The target is an HTH hxlR-type domain-containing protein from Pseudonocardiaceae.

Target sequence: MGVTLSDESLPYRHGIHEAMGALSGQWVTAVLASLTARPMTYSKLLEHINRTEERLGWVTHERPLRQKVLTDTLHRMQRDGLVVKIDRPSTFGSTWYQLTPMGRSLLRALLPLAKWAEDHRGELSRARAAHAAGKPADGVSPDSR

Starting minibinder: QTFPGEVAENVRRAMEHVRRELADPGLGGEYRRQFESLLSDLTRLHAYLEIVDAEERERRARQ

Here is the predicted structure of the unmutated complex.
């Protein structure tokens, strides 16, 4: 009964799909980036994102982030464990948001994740799909001369 | 070293890898769309992080 050995790859694929899903959404990356330095109140977060979009020239988003959209985005990110509300006794009525340790580690993991996905899928896809197409990544040939 | 600065450098390196894949004319159309979408997301994330890093560095300099 030797057919069970292929299951090792399924946990990797499931994990990658879940991580990419957690990053999906047009405002999720804006919230993640804005909270990398310090916690922010809801209103400061909204203001920071819209001011940053203005600096960036509104390339991706045509309209300002609205309160309902930010609230919905934060609820999803809280459900996914990326952001948490925190209490600060010195600020009455203000809700503060902070990246969780998991949210910070997800940001740190972006380079290894992208490289793993590239190495695994691109190499296999080229080997099977096309035989005439250009060679795999060309970084080795010039050095071996 | 700020955290947003650390992440920005990692994102920049990821963008370099994605650009190399997109430069391959043999890249399948399905994968090309995925890498183009990823590069767009990473470019935007990097731009945000550069701004946040600069703000944090300026704030620390005033302390």
């Amino acid at each position: 009964m030797g057919v069970t050995l292929s299951d090792e790859s399924l946990p990797y694929r499931h994990g990658i799909h879940e991580a990419m899903g957690a990053l999906s959404g047009q405002w999720v990356t804006a919230v993640l980036a804005s909270l990398t330095a310090r916690p922010m109140t809801y209103s400061k977060l909204l203001e920071h994102i819209n001011r940053t979009e203005e600096r960036l020239g509104w390339v991706t988003h045509e309209r300002p982030l609205r309160q309902k959209v930010l609230t919905d985005t934060l609820h999803r990110m809280q459900r996914d464990g990326l952001v948490v509300k925190i209490d600060r006794p010195s600020t009455f009525g203000s809700t503060w948001y902070q990246l969780t340790p998991m949210g910070r580690s997800l940001l740190r993991a972006l380079l290894p994740l992208a490289k793993w996905a590239e190495d695994h899928r691109g190499e296999l896809s080229r080997a099977r799909a096309a035989h005439a197409a250009g060679k795999p990544a060309d970084g080795v040939s010039p050095d071996s001369r | 070293q700020t955290f947003p600065g650390e992440v920005a450098e990692n994102v920049r390196r990821a963008m370099e890898h994605v650009r190399r894949e997109l430069a391959d004319p043999g890249l399948g159309g399905e994968y090309r769309r995925q890498f183009e979408s990823l590069l767009s997301d990473l470019t935007r994330l990097h731009a945000y992080l550069e701004i946040v890093d600069a703000e944090e560095r300026e704030r620390r300099a005033r302390q």

Every structure and every verdict on binding here comes from computation, not from experiment.

## Variant 1: I51P

I51P is predicted to weaken binding severely compared with the starting design, which serves as the reference until a variant beats it. I51, in the binder's second helix, rests against target T52, R55 and L56, whereas the proline variant cannot be placed reliably on the target. Proline lacks the backbone NH that a helix needs for hydrogen bonding, so it probably distorts this stretch.

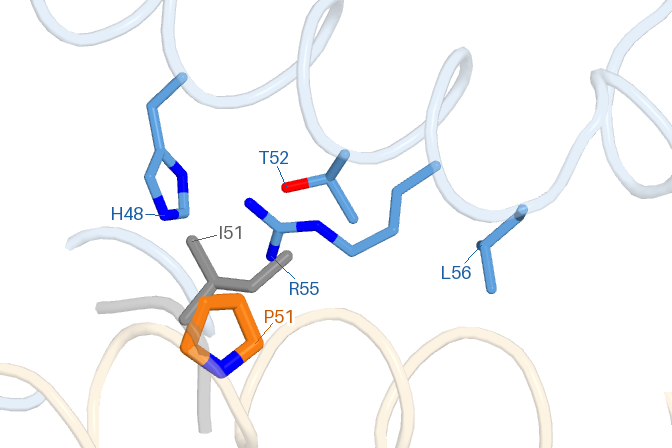
I51P beside target H48, T52, R55 and L56, with the old side chain gray, the new one orange and target residues blue. In every panel, a dashed line is a polar contact in that particular model; the text follows the consensus of the predictions, so the two can differ.

## Variant 2: V52I+R59Q

Together, V52I+R59Q are predicted to be harmful. In helix 2, binder V52 grazes target A33, S34, T36, A37 and H48, while the larger isoleucine settles against H48. Glutamine at 59 replaces a like-charge approach to target R38 with a hydrogen bond, and binder R44 loses its hydrogen bond to target H61. The glutamine looks favorable, making crowding at 52 plausible, but neither change is tested alone.

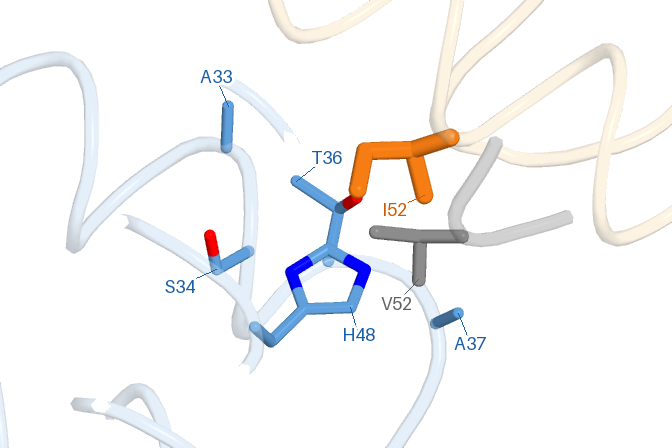
V52I among target A33, S34, T36, A37 and H48.

## Variant 3: F3L

The prediction for F3L is weaker binding. Near the start of binder helix 1, F3 lies against target T36, R104, L107 and R108; with leucine, the binding mode becomes uncertain. Leucine is still hydrophobic, so the broad, flat ring is probably what suits this patch and its long arginine side chains.

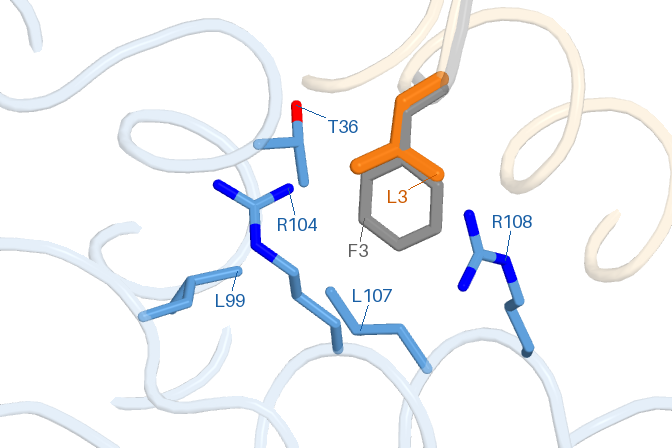
F3L with target T36, L99, R104, L107 and R108.

## Variant 4: Y48L+I51L

Y48L+I51L is predicted to be harmless but brings no gain. In helix 2, leucine at 48 keeps the tyrosine's contacts with target A30, A33 and L56, but gives up T52 and the hydrogen bond to E53. L51 covers the same residues as isoleucine, and binder R44 loses its hydrogen bond to target H61. Apparently neither bond is essential here.

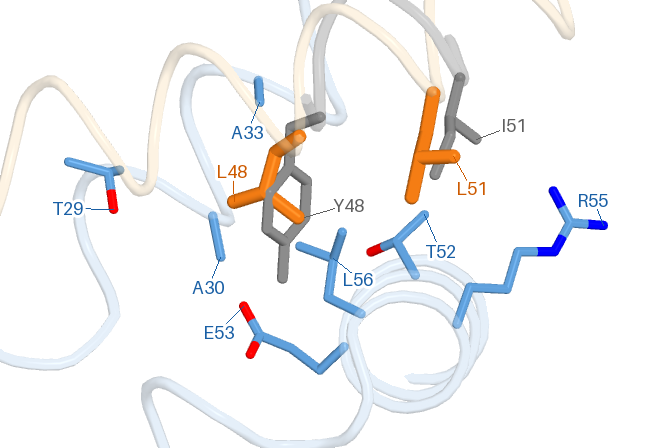
Y48L+I51L facing target A30, A33, T52, E53, R55 and L56.

## Variant 5: Y31E

Y31E leaves predicted binding about where it was. In this background, neither tyrosine nor glutamate at the start of binder helix 2 makes lasting contact with the target, which probably explains why such different chemistry is tolerated. The starting design remains the reference.

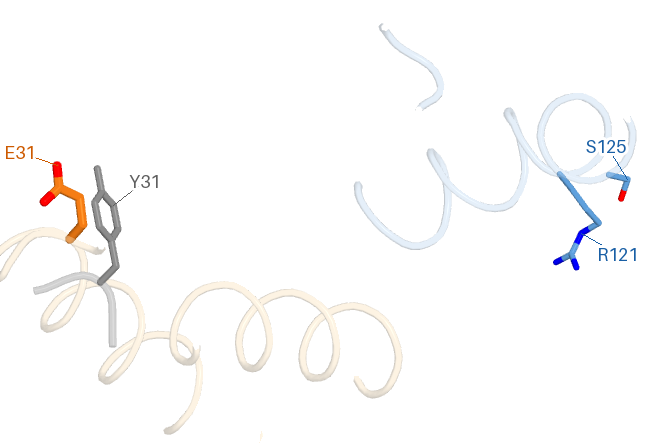
Y31E shown with target R121 and S125.

## Variant 6: V52S

V52S is predicted to weaken binding. The binder's valine only brushes the target around A33, A37 and H48, yet the serine variant has no dependable bound arrangement. Those light contacts do not readily explain the result, though serine may offer too little nonpolar surface for this spot.

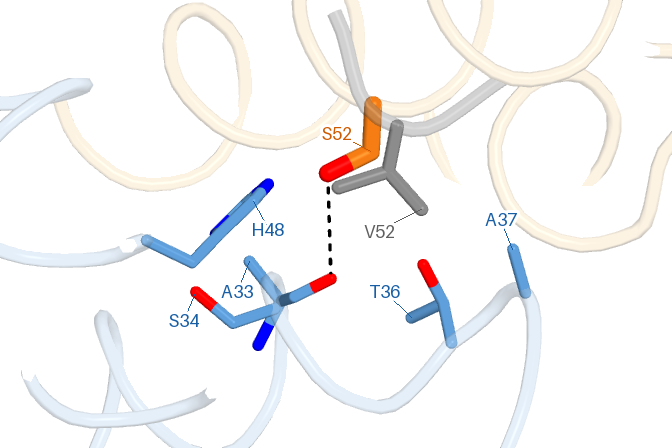
V52S near target A33, S34, T36, A37 and H48.

## Variant 7: Q34L

Q34L is predicted to strengthen binding, and this variant becomes the reference. The glutamine, early in binder helix 2, has no consistent partner, whereas leucine reaches target M20. A nonpolar side chain suits methionine, and the new contact seems to outweigh the one lost between binder R44 and target T60.

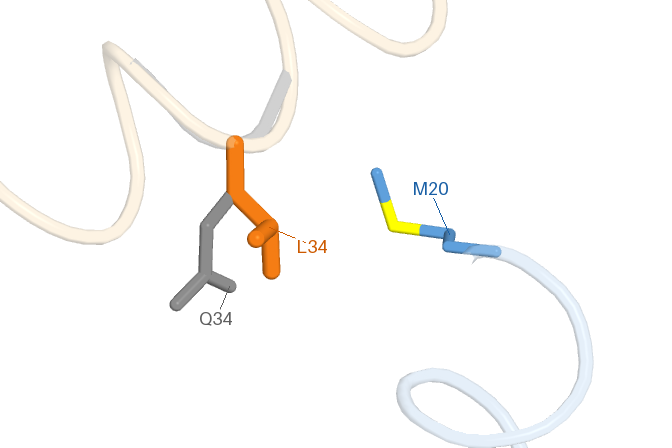
Q34L beside target M20, with the old binder laid onto the new pose.

## Variant 8: L38F

With L38F, binding is predicted to strengthen greatly, so the change joins Q34L in the reference. One helical turn from binder L34, L38 touches only target M20, while phenylalanine also reaches L23, L110 and L113. The ring appears to fill a hydrophobic pocket that leucine leaves partly empty. Nearby, binder F35 gains contact with target A117, and binder E21 meets target R121 and hydrogen-bonds to the backbone of E118.

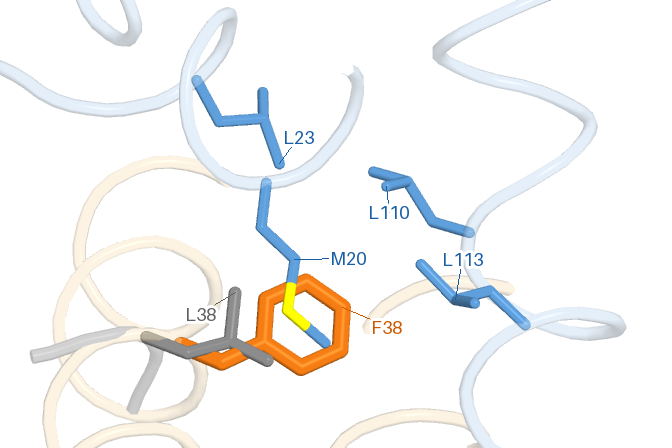
L38F among target M20, L23, L110 and L113.

## Variant 9: N10W

N10W is predicted to be very harmful. In helix 1, binder N10 leans on target L111, and tryptophan extends this to L107 and R108. However, binder E6 loses its salt bridge to target R108, and binder H17 loses its packing against target A114 and K115. The bulky indole probably keeps the rest of the helix from seating well.

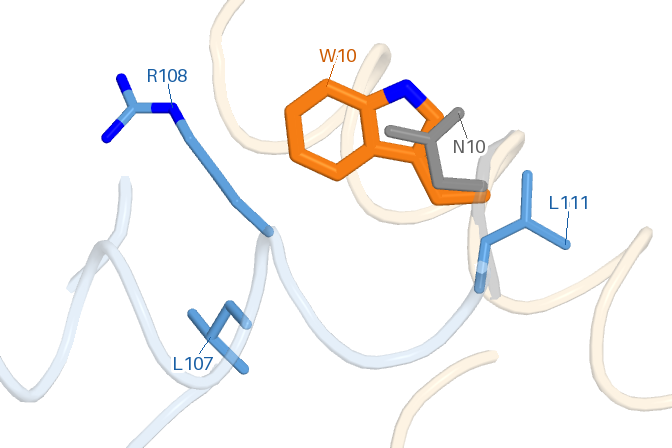
N10W against target L107, R108 and L111.

## Variant 10: P4I+Y31F

Much weaker binding is predicted for P4I+Y31F. Isoleucine keeps the proline's contacts with target T36 and A37. Binder Y31 lies against target L124 and R128 in the current reference, but phenylalanine holds neither, and binder E21 loses its hydrogen bond to the target backbone. Either proline's shaping of the start of helix 1 or the tyrosine hydroxyl could matter; the pair does not separate them.

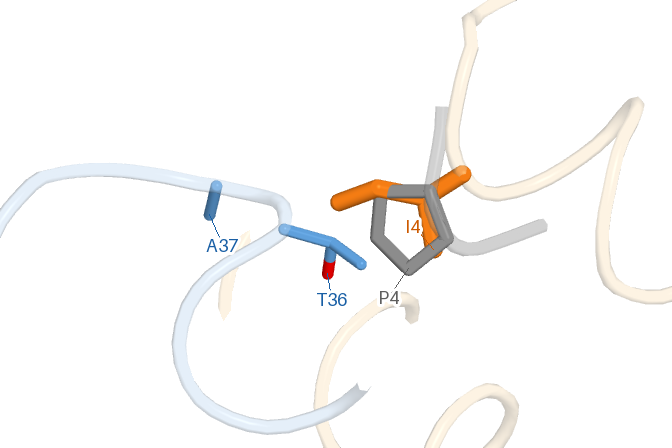
P4I next to target T36 and A37.

## Variant 11: H17A

H17A is predicted to weaken binding. From helix 1, binder H17 covers target A114 and K115 and hydrogen-bonds to E118, while alanine scarcely reaches A114. Binder A14, E21 and F35 each lose an interaction too, suggesting that the histidine helps hold both helices against the target.

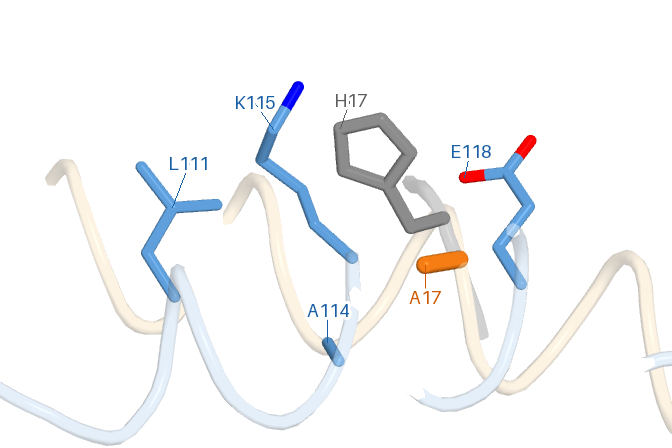
H17A with target L111, A114, K115 and E118.

## Variant 12: N10D+Y31L

N10D+Y31L is predicted to be neutral and is not carried forward. Aspartate keeps the contact with target L111 and adds a salt bridge to R108. Leucine gives up the tyrosine's hold on target L124 and R128, only skimming R121 and S125. Binder L27 gains target R121, but binder F3 loses target L107, and binder E21 trades its hydrogen bond to target E118 for a like-charge approach. Gains and losses may simply cancel.

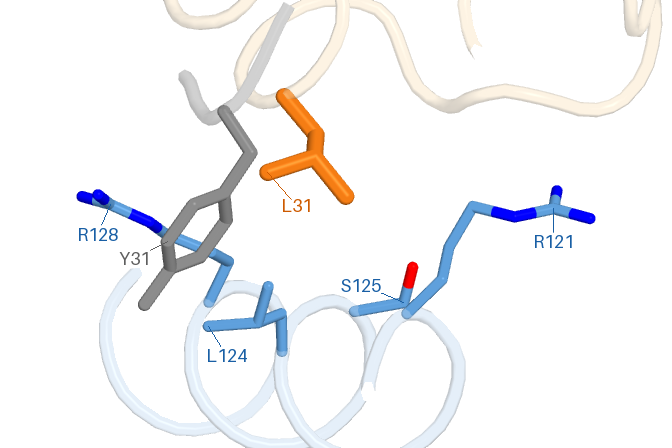
Y31L near target R121, L124, S125 and R128.

## Variant 13: Y48Q+L49K

Y48Q+L49K is predicted to weaken binding sharply. In the reference, binder Y48 nestles among target A30, A33, T52, E53, L56 and W58, and binder L49 covers target A33 and T36. The variant yields no trustworthy complex. Burying polar groups on this largely nonpolar surface is probably costly, although the blame cannot be assigned to either change.

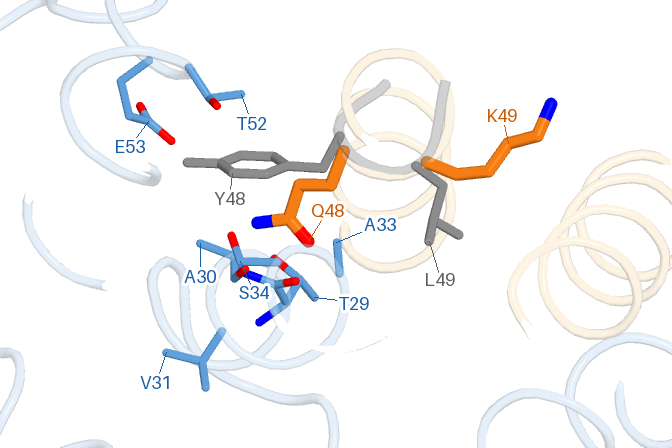
Y48Q+L49K near target A30, A33, T52 and E53, with the variant laid onto the earlier design's pose.

## Variant 14: D41E+E55K

The helix 2 pair D41E+E55K is predicted to be harmful. Either acid at binder position 41 makes only glancing contact around target L23 and T29. Binder E55 hydrogen-bonds to target H48 and forms a salt bridge with target R55, and lysine loses both. The charge reversal is the likelier cause, though it is not isolated.

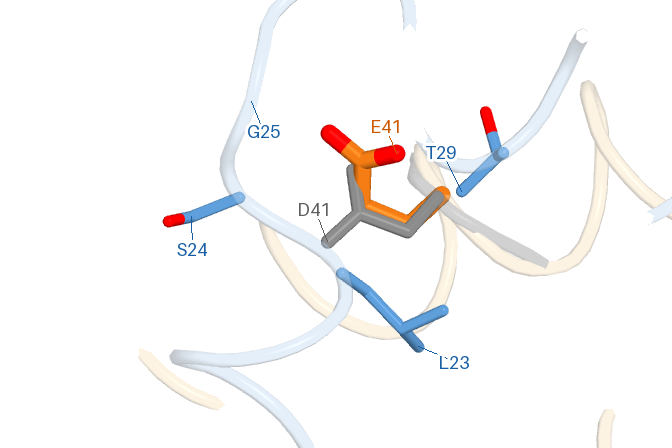
D41E beside target L23, S24, G25 and T29.

## Variant 15: G28E+Y48K

G28E+Y48K is predicted to be harmless, leaving the reference unchanged. Binder loop position 28 has no persistent partner before or after. Lysine at 48 retains target A30 and T52, forms a salt bridge with E53 and hydrogen-bonds to T60, perhaps offsetting the ring's lost contacts with A33, L56 and W58. Elsewhere, binder E30 gains a salt bridge to target R128, while binder P4 and L45 shed some packing.

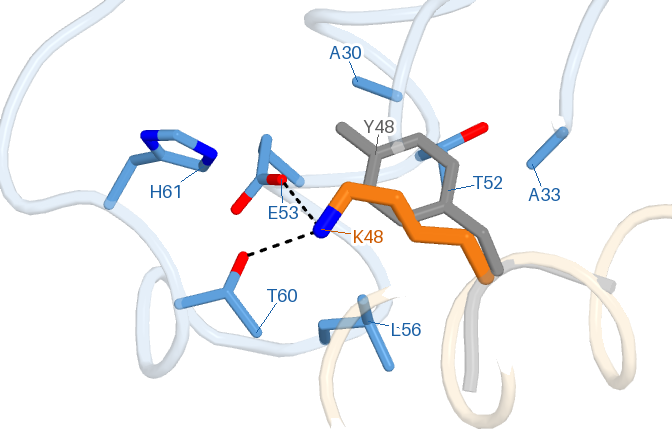
Y48K among target A30, A33, T52, E53, L56 and T60.

## Variant 16: A47L

Predicted binding is essentially unchanged by A47L, which is not kept. In binder helix 2, alanine touches target L56 and W58, and leucine touches only L56. There seems to be room for the larger side chain, but it finds no new partner.

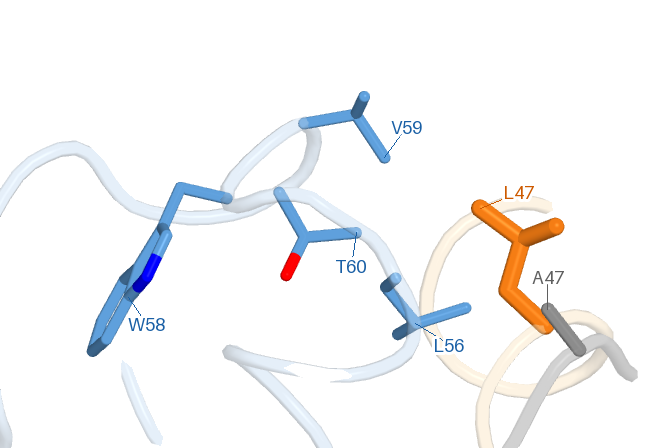
A47L with target L56, W58, V59 and T60.

## Variant 17: F38Y

F38Y is predicted to weaken binding greatly. Tyrosine keeps target M20 and hydrogen-bonds to the target's H17, but loses L23, L110 and L113. Binder A14, H17 and E21 also lose interactions along helix 1. The hydroxyl probably cannot be buried comfortably in the pocket, and the new hydrogen bond appears to be poor compensation.

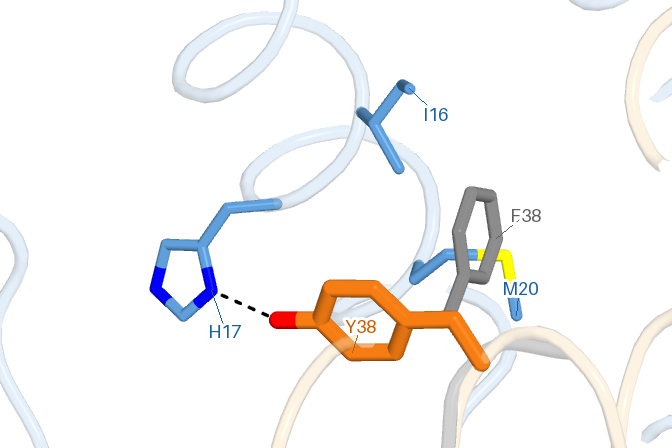
F38Y beside target I16, H17 and M20, with the old binder laid onto the new pose.

## Variant 18: F38H

For F38H, the predicted harm is also large. Histidine holds only target M20 out of the phenylalanine's partners. The same helix 1 interactions disappear, and binder R20 approaches the like-charged target R121, although binder H17 and L42 gain some packing. Taken with leucine and tyrosine, this suggests that the pocket needs a side chain both large and nonpolar.

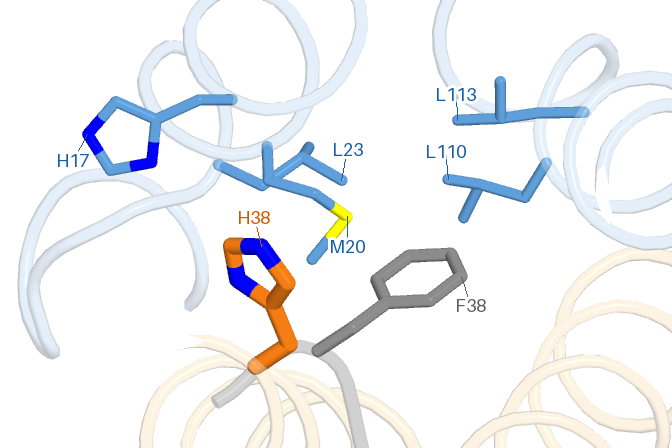
F38H with target H17, M20, L23, L110 and L113.

## Variant 19: E21A+Y48H

E21A+Y48H is predicted to be helpful and becomes the reference. Late in binder helix 1, alanine still touches target E118, but gives up the glutamate's hydrogen bond to that residue's backbone and its salt bridge to R121. Histidine at 48 keeps target A30, T52, L56 and the hydrogen bond to E53, losing A33 and W58.

Elsewhere, the binder's G28 backbone gains a hydrogen bond to target S125, binder E30 pairs with target R128, and binder F38 reaches target A114. Removing an acid beside target E118 may let this end settle better, but neither change can be credited alone.

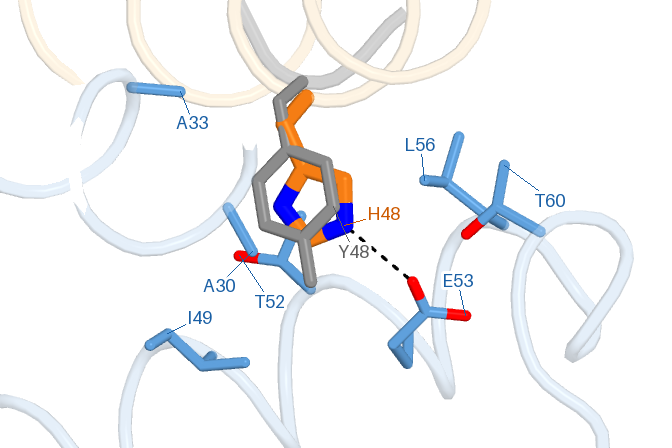
Y48H among target A30, A33, T52, E53 and L56.

## What the target wants

The best design overall is variant 19, which carries E21A+Q34L+L38F+Y48H and is predicted to bind far more strongly than the start, with a confidently modelled interface.

Final sequence: QTFPGEVAENVRRAMEHVRRALADPGLGGEYRRLFESFLSDLTRLHAHLEIVDAEERERRARQ

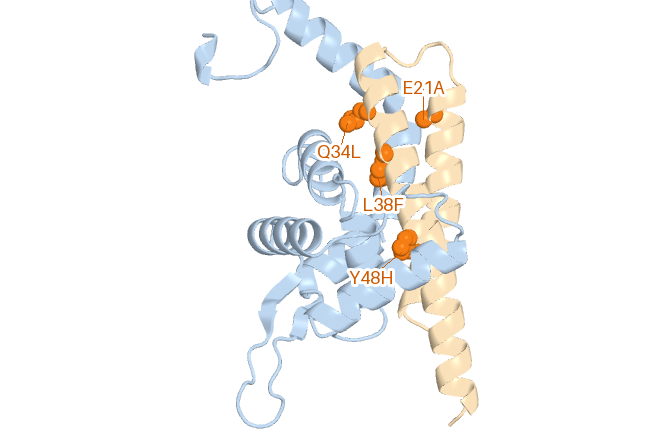
The final complex, with the target pale blue, the binder pale orange and the side chains that differ from the start as orange spheres.

Above all, the predictions favor nonpolar coverage around target M20, L23 and L110. That means phenylalanine at binder position 38, where leucine, tyrosine and histidine all fare much worse, supported by leucine at 34.

Along binder helix 1, they favor an aromatic ring at 3 and a histidine at 17 that can both pack and hydrogen-bond to target E118. Position 10 does better with a compact side chain than with tryptophan, which costs neighboring interactions. Alanine at 21 is favored in combination with histidine at 48.

Further along binder helix 2, position 48 accepts tyrosine, histidine, leucine or lysine in the combinations tried, each retaining some packing around target A30. The best-supported choices nearby are leucine at 49, isoleucine or leucine at 51, valine at 52, and an acid at 55 facing target H48 and R55, though the evidence for 49 and 55 comes from paired changes. The predictions argue against proline at 51, serine at 52, making 48 and 49 polar together, and the pairs P4I+Y31F and V52I+R59Q.